# Side-chain replacements in a minibinder against a NIPSNAP domain-containing protein

Target, a NIPSNAP domain-containing protein from Planctomycetota (possibly a single domain of it): MLRSLAAALLFLGLASTVTAADEPSRVFELRTYHTADAKLVDLHKRFRDHTCELLKKHGAELVGFWTPLDEKDGKSKTLIYLVAYPNREAAAATWKAFGEDPAWQKAKAESEINGRLVEKVDSVYLEPTDYSAMK

Starting minibinder, 68 residues: MTEKEKEEILSILVKQLDETEDELDKSEEFVKKSKGKSETAASIKELIEELKQKREIIYSLIRIVLAQ

This is the structural model for those sequences.
């Protein structure tokens, strides 16, 4: 009975450590927006005034927003941003709810009265590596 | 027109715009991959021009609704 209790405690301790080490990480999405000519300022305004708030409303965690440093890399026409979600299913639900939101539909219509802002979107879903500080 | 009616119409128009843009992107990718050399690619090029005209009509309707 005493040896059985010691084995159970040791197994429970090892299982707890292994379980904690195996906890699923968040899912990240790296998005690159390529704007129409001379539309990056308008895109930034739409993000500041509408897109950031609406994505957060629908469950996205906004990690960061960047532009390239150099024009050879598209500084004048490129927005890069990173979003986190609990999982891929949550990401799909976020984008669906965002796209269906009348506040977004109005913001898109108003900001694009003189033509579309974004010509192309690249998207990659990512999982953190074990050495990433962000998980 | 009320603000709610504007909202509902804009929702319809933006959905149509998004669908038209998606169809354009797919059609243009098809033509690019075929390098424009088949009779199917020629038919898709005509479709692309029709979709571009539809997109312009949708933008015109959006401008009209926003002006109300």
């Amino acid at each position: 009975m005493l040896r059985s209790l010691a084995a159970a405690l040791l197994f429970l301790g090892l299982a707890s450590t292994v379980t904690a080490a195996d906890e699923p990480s968040r899912v990240f999405e790296l998005r690159t927006y390529h704007t129409a000519d001379a539309k990056l300022v308008d895109l930034h305004k739409r993000f500041r005034d509408h897109t950031c708030e609406l994505l957060k409303k629908h469950g996205a965690e906004l990690v960061g927003f960047w532009t390239p440093l150099d024009e050879k890399d598209g500084k004048s026409k490129t927005l890069i941003y990173l979003v986190a979600y609990p999982n891929r299913e949550a990401a799909a639900a976020t984008w669906k709810a965002f796209g269906e939101d009348p506040a977004w539909q109005k913001a898109k219509a108003e900001s694009e009265i003189n033509g579309r802002l974004v010509e192309k979107v690249d998207s990659v879903y990512l999982e953190p590596t074990d050495y990433s500080a962000m998980k | 027109m009320t603000e709610k009616e504007k909202e509902e119409i804009l929702s319809i128009l933006v959905k149509q715009l998004d669908e038209t843009e998606d169809e354009l992107d797919k059609s243009e990718e098809f033509v690019k991959k075929s390098k424009g050399k088949s009779e199917t690619a020629a038919s898709i090029k005509e479709l692309i021009e029709e979709l571009k005209q539809k997109r312009e009509i949708i933008y015109s309707l959006i401008r009209i609704v926003l002006a109300q």

The site consisted of a target helix carrying P102, Q105, K106, K108, A109, E110 and E112, and the following loop with I113, G115 and R116. On helix 1 of the starting binder, E7, S11, V14 and D18 lay along the target helix, while E21 reached the loop. Helix 2 contributed R55, Y59, I62, R63 and L66, facing the stretch from target A109 to R116.

All structures and outcomes described here were computed, and none was measured. Each variant was made from, and compared with, the current lead, meaning the best design up to that point.

## 1. E21Q

Replacing E21 on helix 1 with glutamine made the design more likely to bind, by the model. The glutamate had formed a salt bridge with target R116, and the neutral amide hydrogen-bonded to that arginine instead. A negative charge was apparently unnecessary at this position. The variant became the current lead.

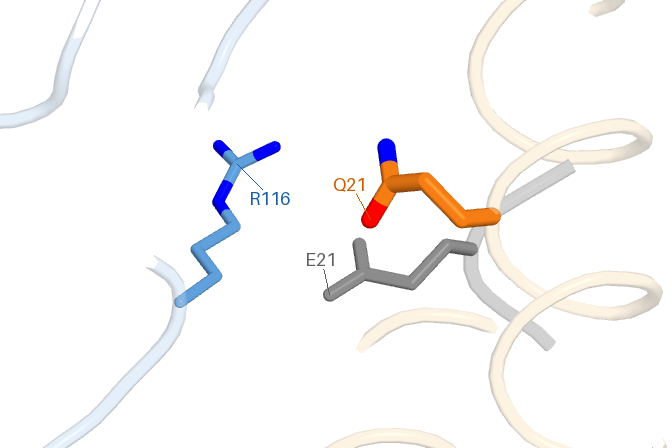
E21Q beside target R116, with the old side chain in gray, the new one in orange and the target in blue. These views use one predicted model apiece and draw its polar contacts as dashes; some don't hold up in repeat predictions, and the text doesn't count them.

## 2. L10F

The predicted effect of L10F, on helix 1, was strongly negative. The leucine had only grazed target A109, and with phenylalanine the binder could not be placed reliably on the target. The rigid ring may have been hard to accommodate there. The lead kept L10.

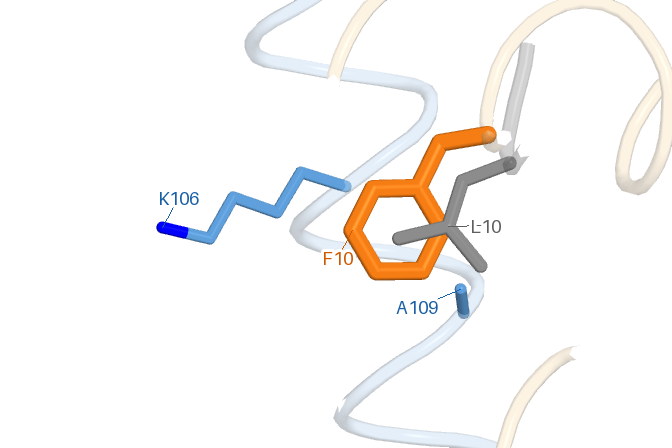
L10F with target K106 and A109.

## 3. L10F+R55F

Pairing L10F with R55F on helix 2 left the design less likely to bind, by the model. F10 rested against target A109, and F55 lay against target R116, where R55 had brought like charges together. Binder L17 gained contact with target K108, while Q21 traded its hydrogen bond to R116 for one to the backbone of target E119. The loss was milder than with L10F alone, so R55F may have partly compensated, but neither replacement was kept.

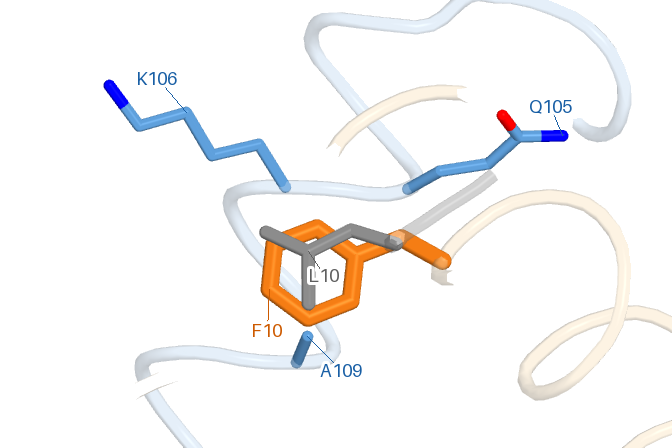
L10F with target Q105, K106 and A109.

## 4. L61Q

L61Q, on helix 2, had a negative predicted effect and was dropped. Neither side chain made lasting contact with the target, yet the interface shifted. Binder Y59 lost its hydrogen bond to target E112, while target R116 gained packing from Q21 and a salt bridge from D25. A polar residue in place of leucine may have disturbed the binder's own packing.

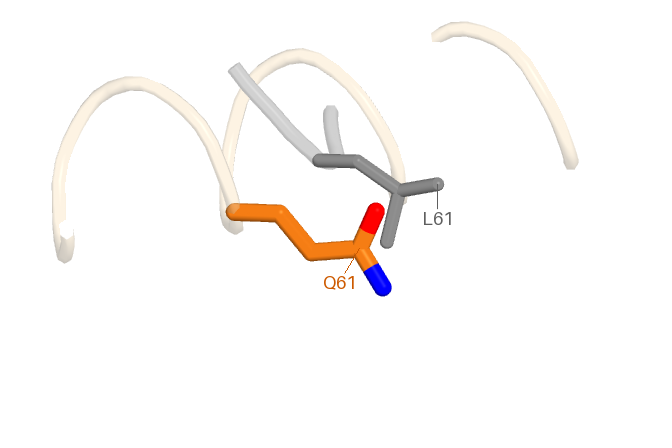
L61Q, with no target residue near enough to be drawn.

## 5. I62F+L66M

With I62F+L66M on helix 2, the model rated the design less likely to bind. Both positions kept their target partners, A109 for residue 62 and E110 and I113 for residue 66. Binder L10 gained contact with target A109, and V14 with K108, but Q21 lost its hydrogen bond to R116. The cost could not be assigned to either replacement, and the lead stayed as it was.

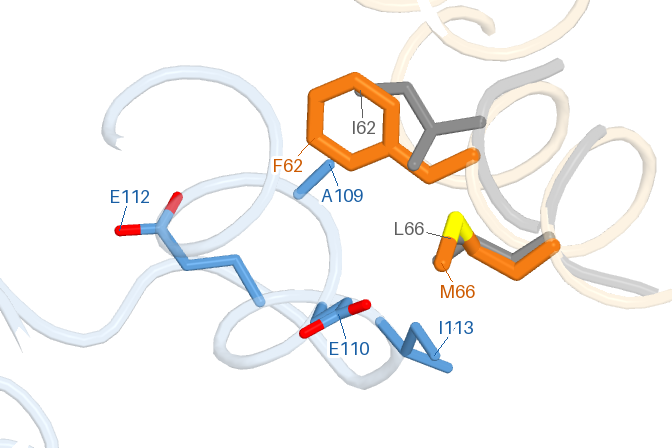
I62F+L66M with target A109, E110, E112 and I113.

## 6. S11E

By the model, S11E on helix 1 made the design far less likely to bind. The serine had hydrogen-bonded to target Q105, whereas the glutamate variant had no dependable bound arrangement. A negative charge may have been poorly tolerated here, although there were no new contacts to confirm this. The replacement was discarded.

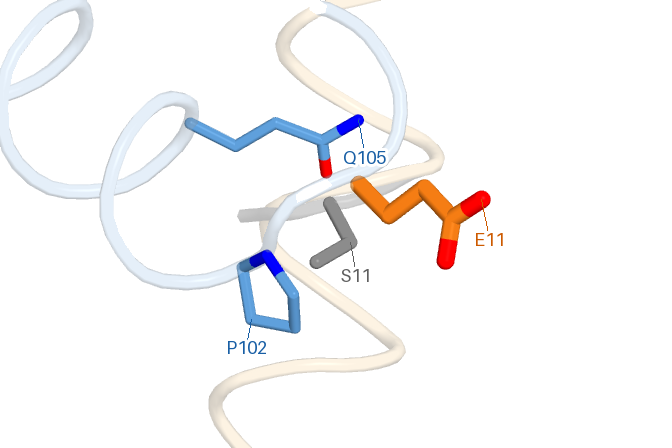
S11E with target P102 and Q105.

## 7. V14N

For V14N, on helix 1, the predicted effect was positive. Valine had simply leaned on target Q105. Asparagine preserved that contact and added hydrogen bonds to both the side chain and the backbone of Q105, which plausibly explains the gain.

Elsewhere, binder S11 lost its hydrogen bond to Q105. Around target R116, binder Q21 went from hydrogen bonding to packing, D25 formed a salt bridge, and the like charge of R55 was no longer close. The current lead now carried E21Q+V14N.

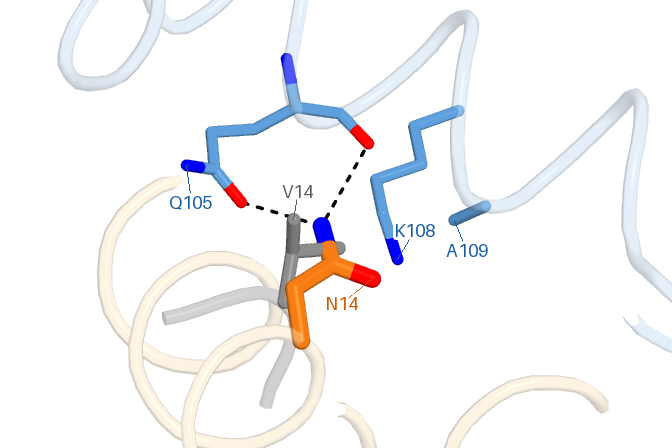
V14N with target Q105, K108 and A109.

## 8. L17N+L66F

L17N+L66F, which changed both helices, had a negative predicted effect. Residue 17 had no persistent target contact in either form. L66 had touched target A109 and E110, and the larger F66 reached K106 and I113 as well. These contacts did not explain the loss, though asparagine's low helix propensity might have mattered at position 17. The pair was not kept.

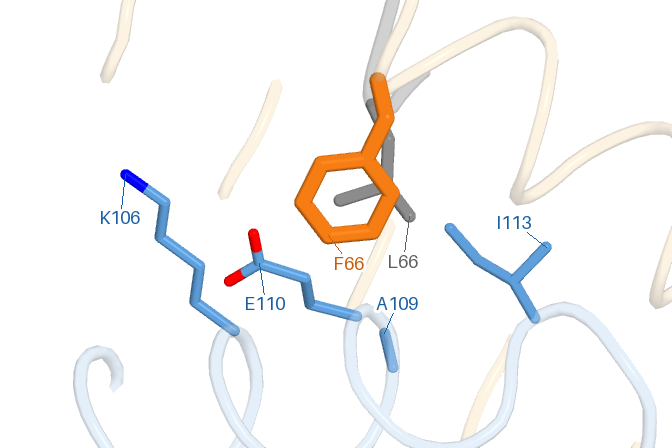
L66F with target K106, A109, E110 and I113.

## 9. E7R+D18M

The helix 1 variant E7R+D18M was much less likely to bind, by the model. E7 had rested on target P102 and D18 had formed a salt bridge with target K108, but the variant gave no trustworthy complex. Methionine cannot pair with a lysine's charge, and arginine added positive charge near a lysine-bearing helix. Either could have been responsible, and both were dropped.

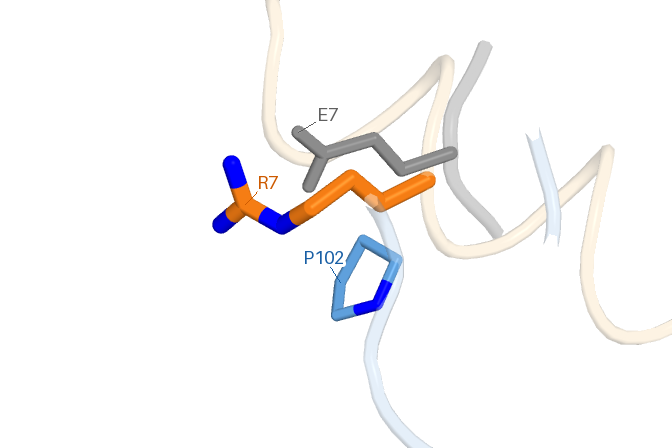
E7R with target P102.

## 10. S11N+Q21Y

S11N+Q21Y, also on helix 1, made the design more likely to bind, by the model. S11 had only brushed target Q105 in the current lead, and N11 settled against it. Y21 kept the packing against target R116 and added a hydrogen bond to its backbone, while binder I62 gained contact with target I113. Aromatic rings generally pair well with arginine, but this variant did not separate the two replacements. Both were carried forward.

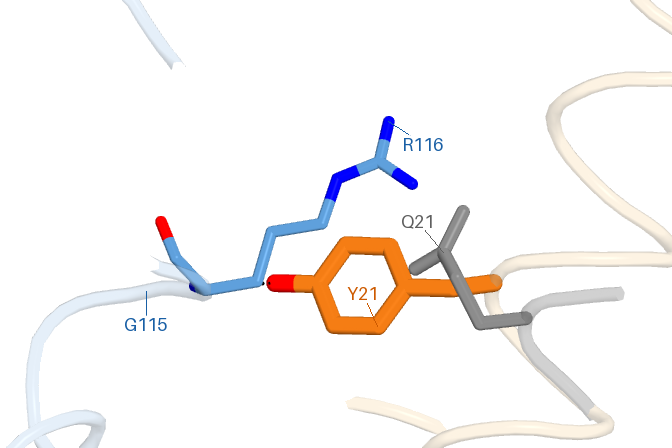
Q21Y with target G115 and R116.

## 11. N11L

Changing N11 to leucine had a positive predicted effect. Both residues lay against target Q105, so the contacts alone did not account for it. Leucine favors helices more than asparagine does, and it may have better covered the nonpolar part of the glutamine side chain. L11 joined the current lead.

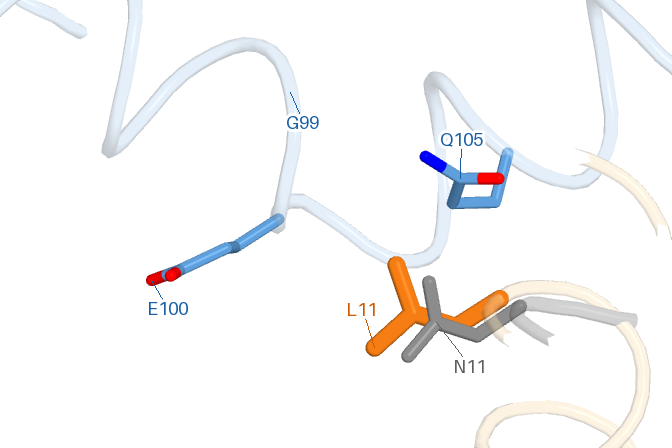
N11L with target G99, E100 and Q105.

## 12. K15I+L66F

K15I+L66F left the design about as likely to bind as before, by the model. Position 15 on helix 1 made no regular target contact with either side chain, and F66 met target A109 and E110 just as leucine had. The hydrogen bond from binder Y21 to the backbone of target R116, absent in the current lead, reappeared without evident benefit. The lead was unchanged.

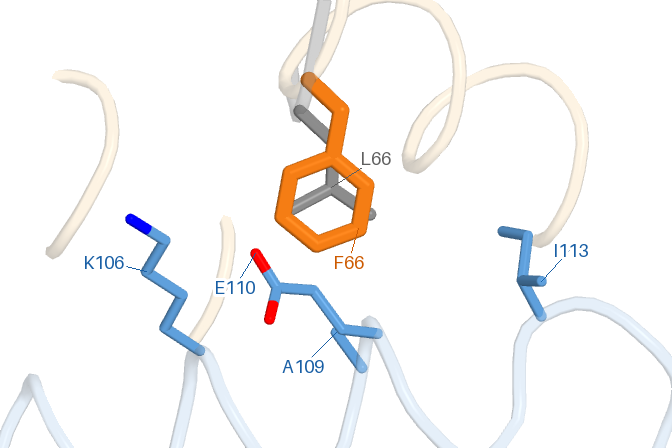
L66F with target K106, A109, E110 and I113.

## 13. Y21Q+D25L

The predicted effect of Y21Q+D25L, on helix 1, was large and negative. Q21 still lay against target R116, but without an aromatic face. L25 could not maintain the aspartate's salt bridge to R116 and only skimmed target E119. Weakening the hold on the same arginine from both positions probably caused the drop, and the variant was set aside.

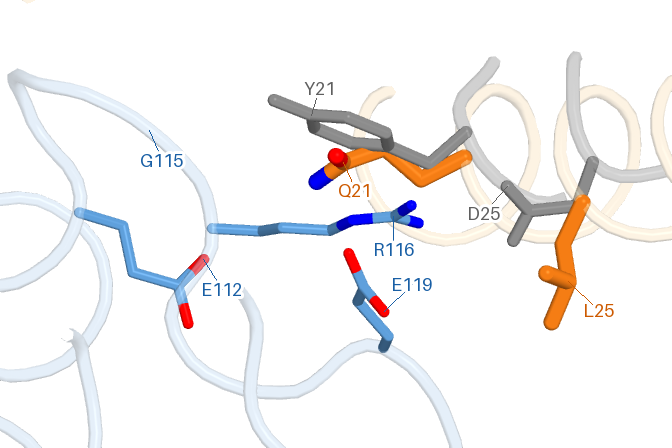
Y21Q+D25L with target E112, G115, R116 and E119.

## 14. Y21Q

On its own, Y21Q made the design less likely to bind, by the model, though less severely than the pair had. Glutamine again touched target R116, and binder N14 lost its packing against target K108. The result suggested that tyrosine's broad ring suited the arginine better than an amide did. The lead retained Y21.

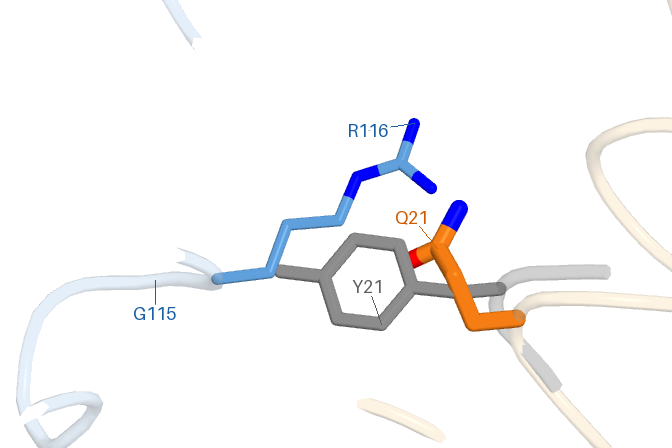
Y21Q with target G115 and R116.

## 15. L66F

L66F alone had an essentially neutral predicted effect and was not adopted. Phenylalanine covered target A109 and E110 as leucine did, and binder Y21 again gained a hydrogen bond to the R116 backbone. This tolerance pointed to L17N as the likelier cause of the loss in variant 8, although that variant came from an earlier lead.

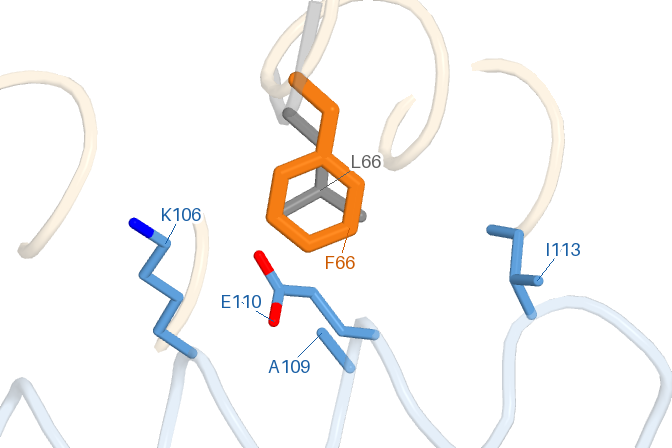
L66F with target K106, A109, E110 and I113.

## 16. D25L

With D25L alone, the predicted effect was negative. The salt bridge to target R116 disappeared, and leucine found no stable target contact in its place. As with Y21Q, the loss was smaller than for the pair, suggesting that Y21 and D25 each contributed. The lead kept D25.

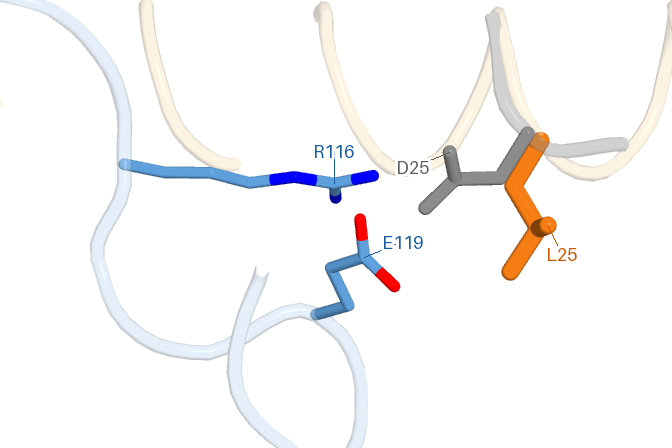
D25L with target R116 and E119.

## The resulting design

The best design overall was variant 11, which differed from the start by S11L+V14N+E21Y. By the model it was far more likely to bind than the starting binder, and its interface was predicted with confidence.

Final sequence: MTEKEKEEILLILNKQLDETYDELDKSEEFVKKSKGKSETAASIKELIEELKQKREIIYSLIRIVLAQ

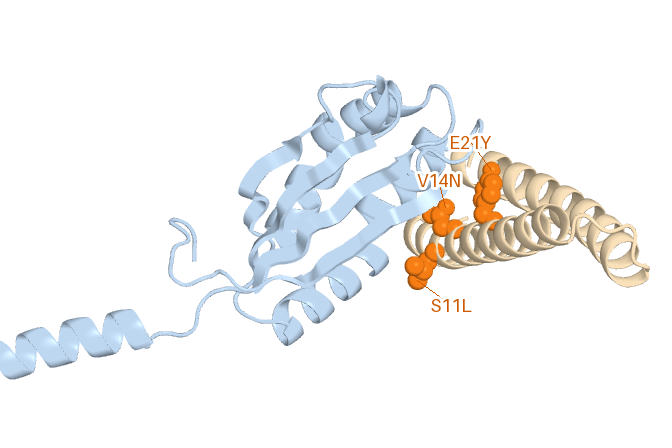
The whole final complex, with the target in pale blue, the binder in pale orange and the side chains that differ from the start as orange spheres.

## What this target wants from a binder

Along the target helix, the predictions favored surrounding Q105 with a nonpolar leucine at binder position 11 and a hydrogen-bonding asparagine at 14. Binder E7 on target P102, L10 on K106 and the salt bridge from D18 to K108 completed that stretch. At target R116, they favored a tyrosine at binder position 21 for packing and an aspartate at 25 for a salt bridge.

On helix 2, binder Y59, I62 and R63 gathered around target I113, with Y59 and R63 also hydrogen-bonding to the loop backbone, although those two were never varied. Position 66 covered target A109 and E110 about equally well with leucine or phenylalanine.

The predictions disfavored phenylalanine at binder position 10, glutamate at 11, and giving up either the ring at 21 or the acid at 25. The pairs E7R+D18M and I62F+L66M were also unfavorable. So were polar replacements for leucines that made no steady target contact, as seen for L61 and inferred for L17.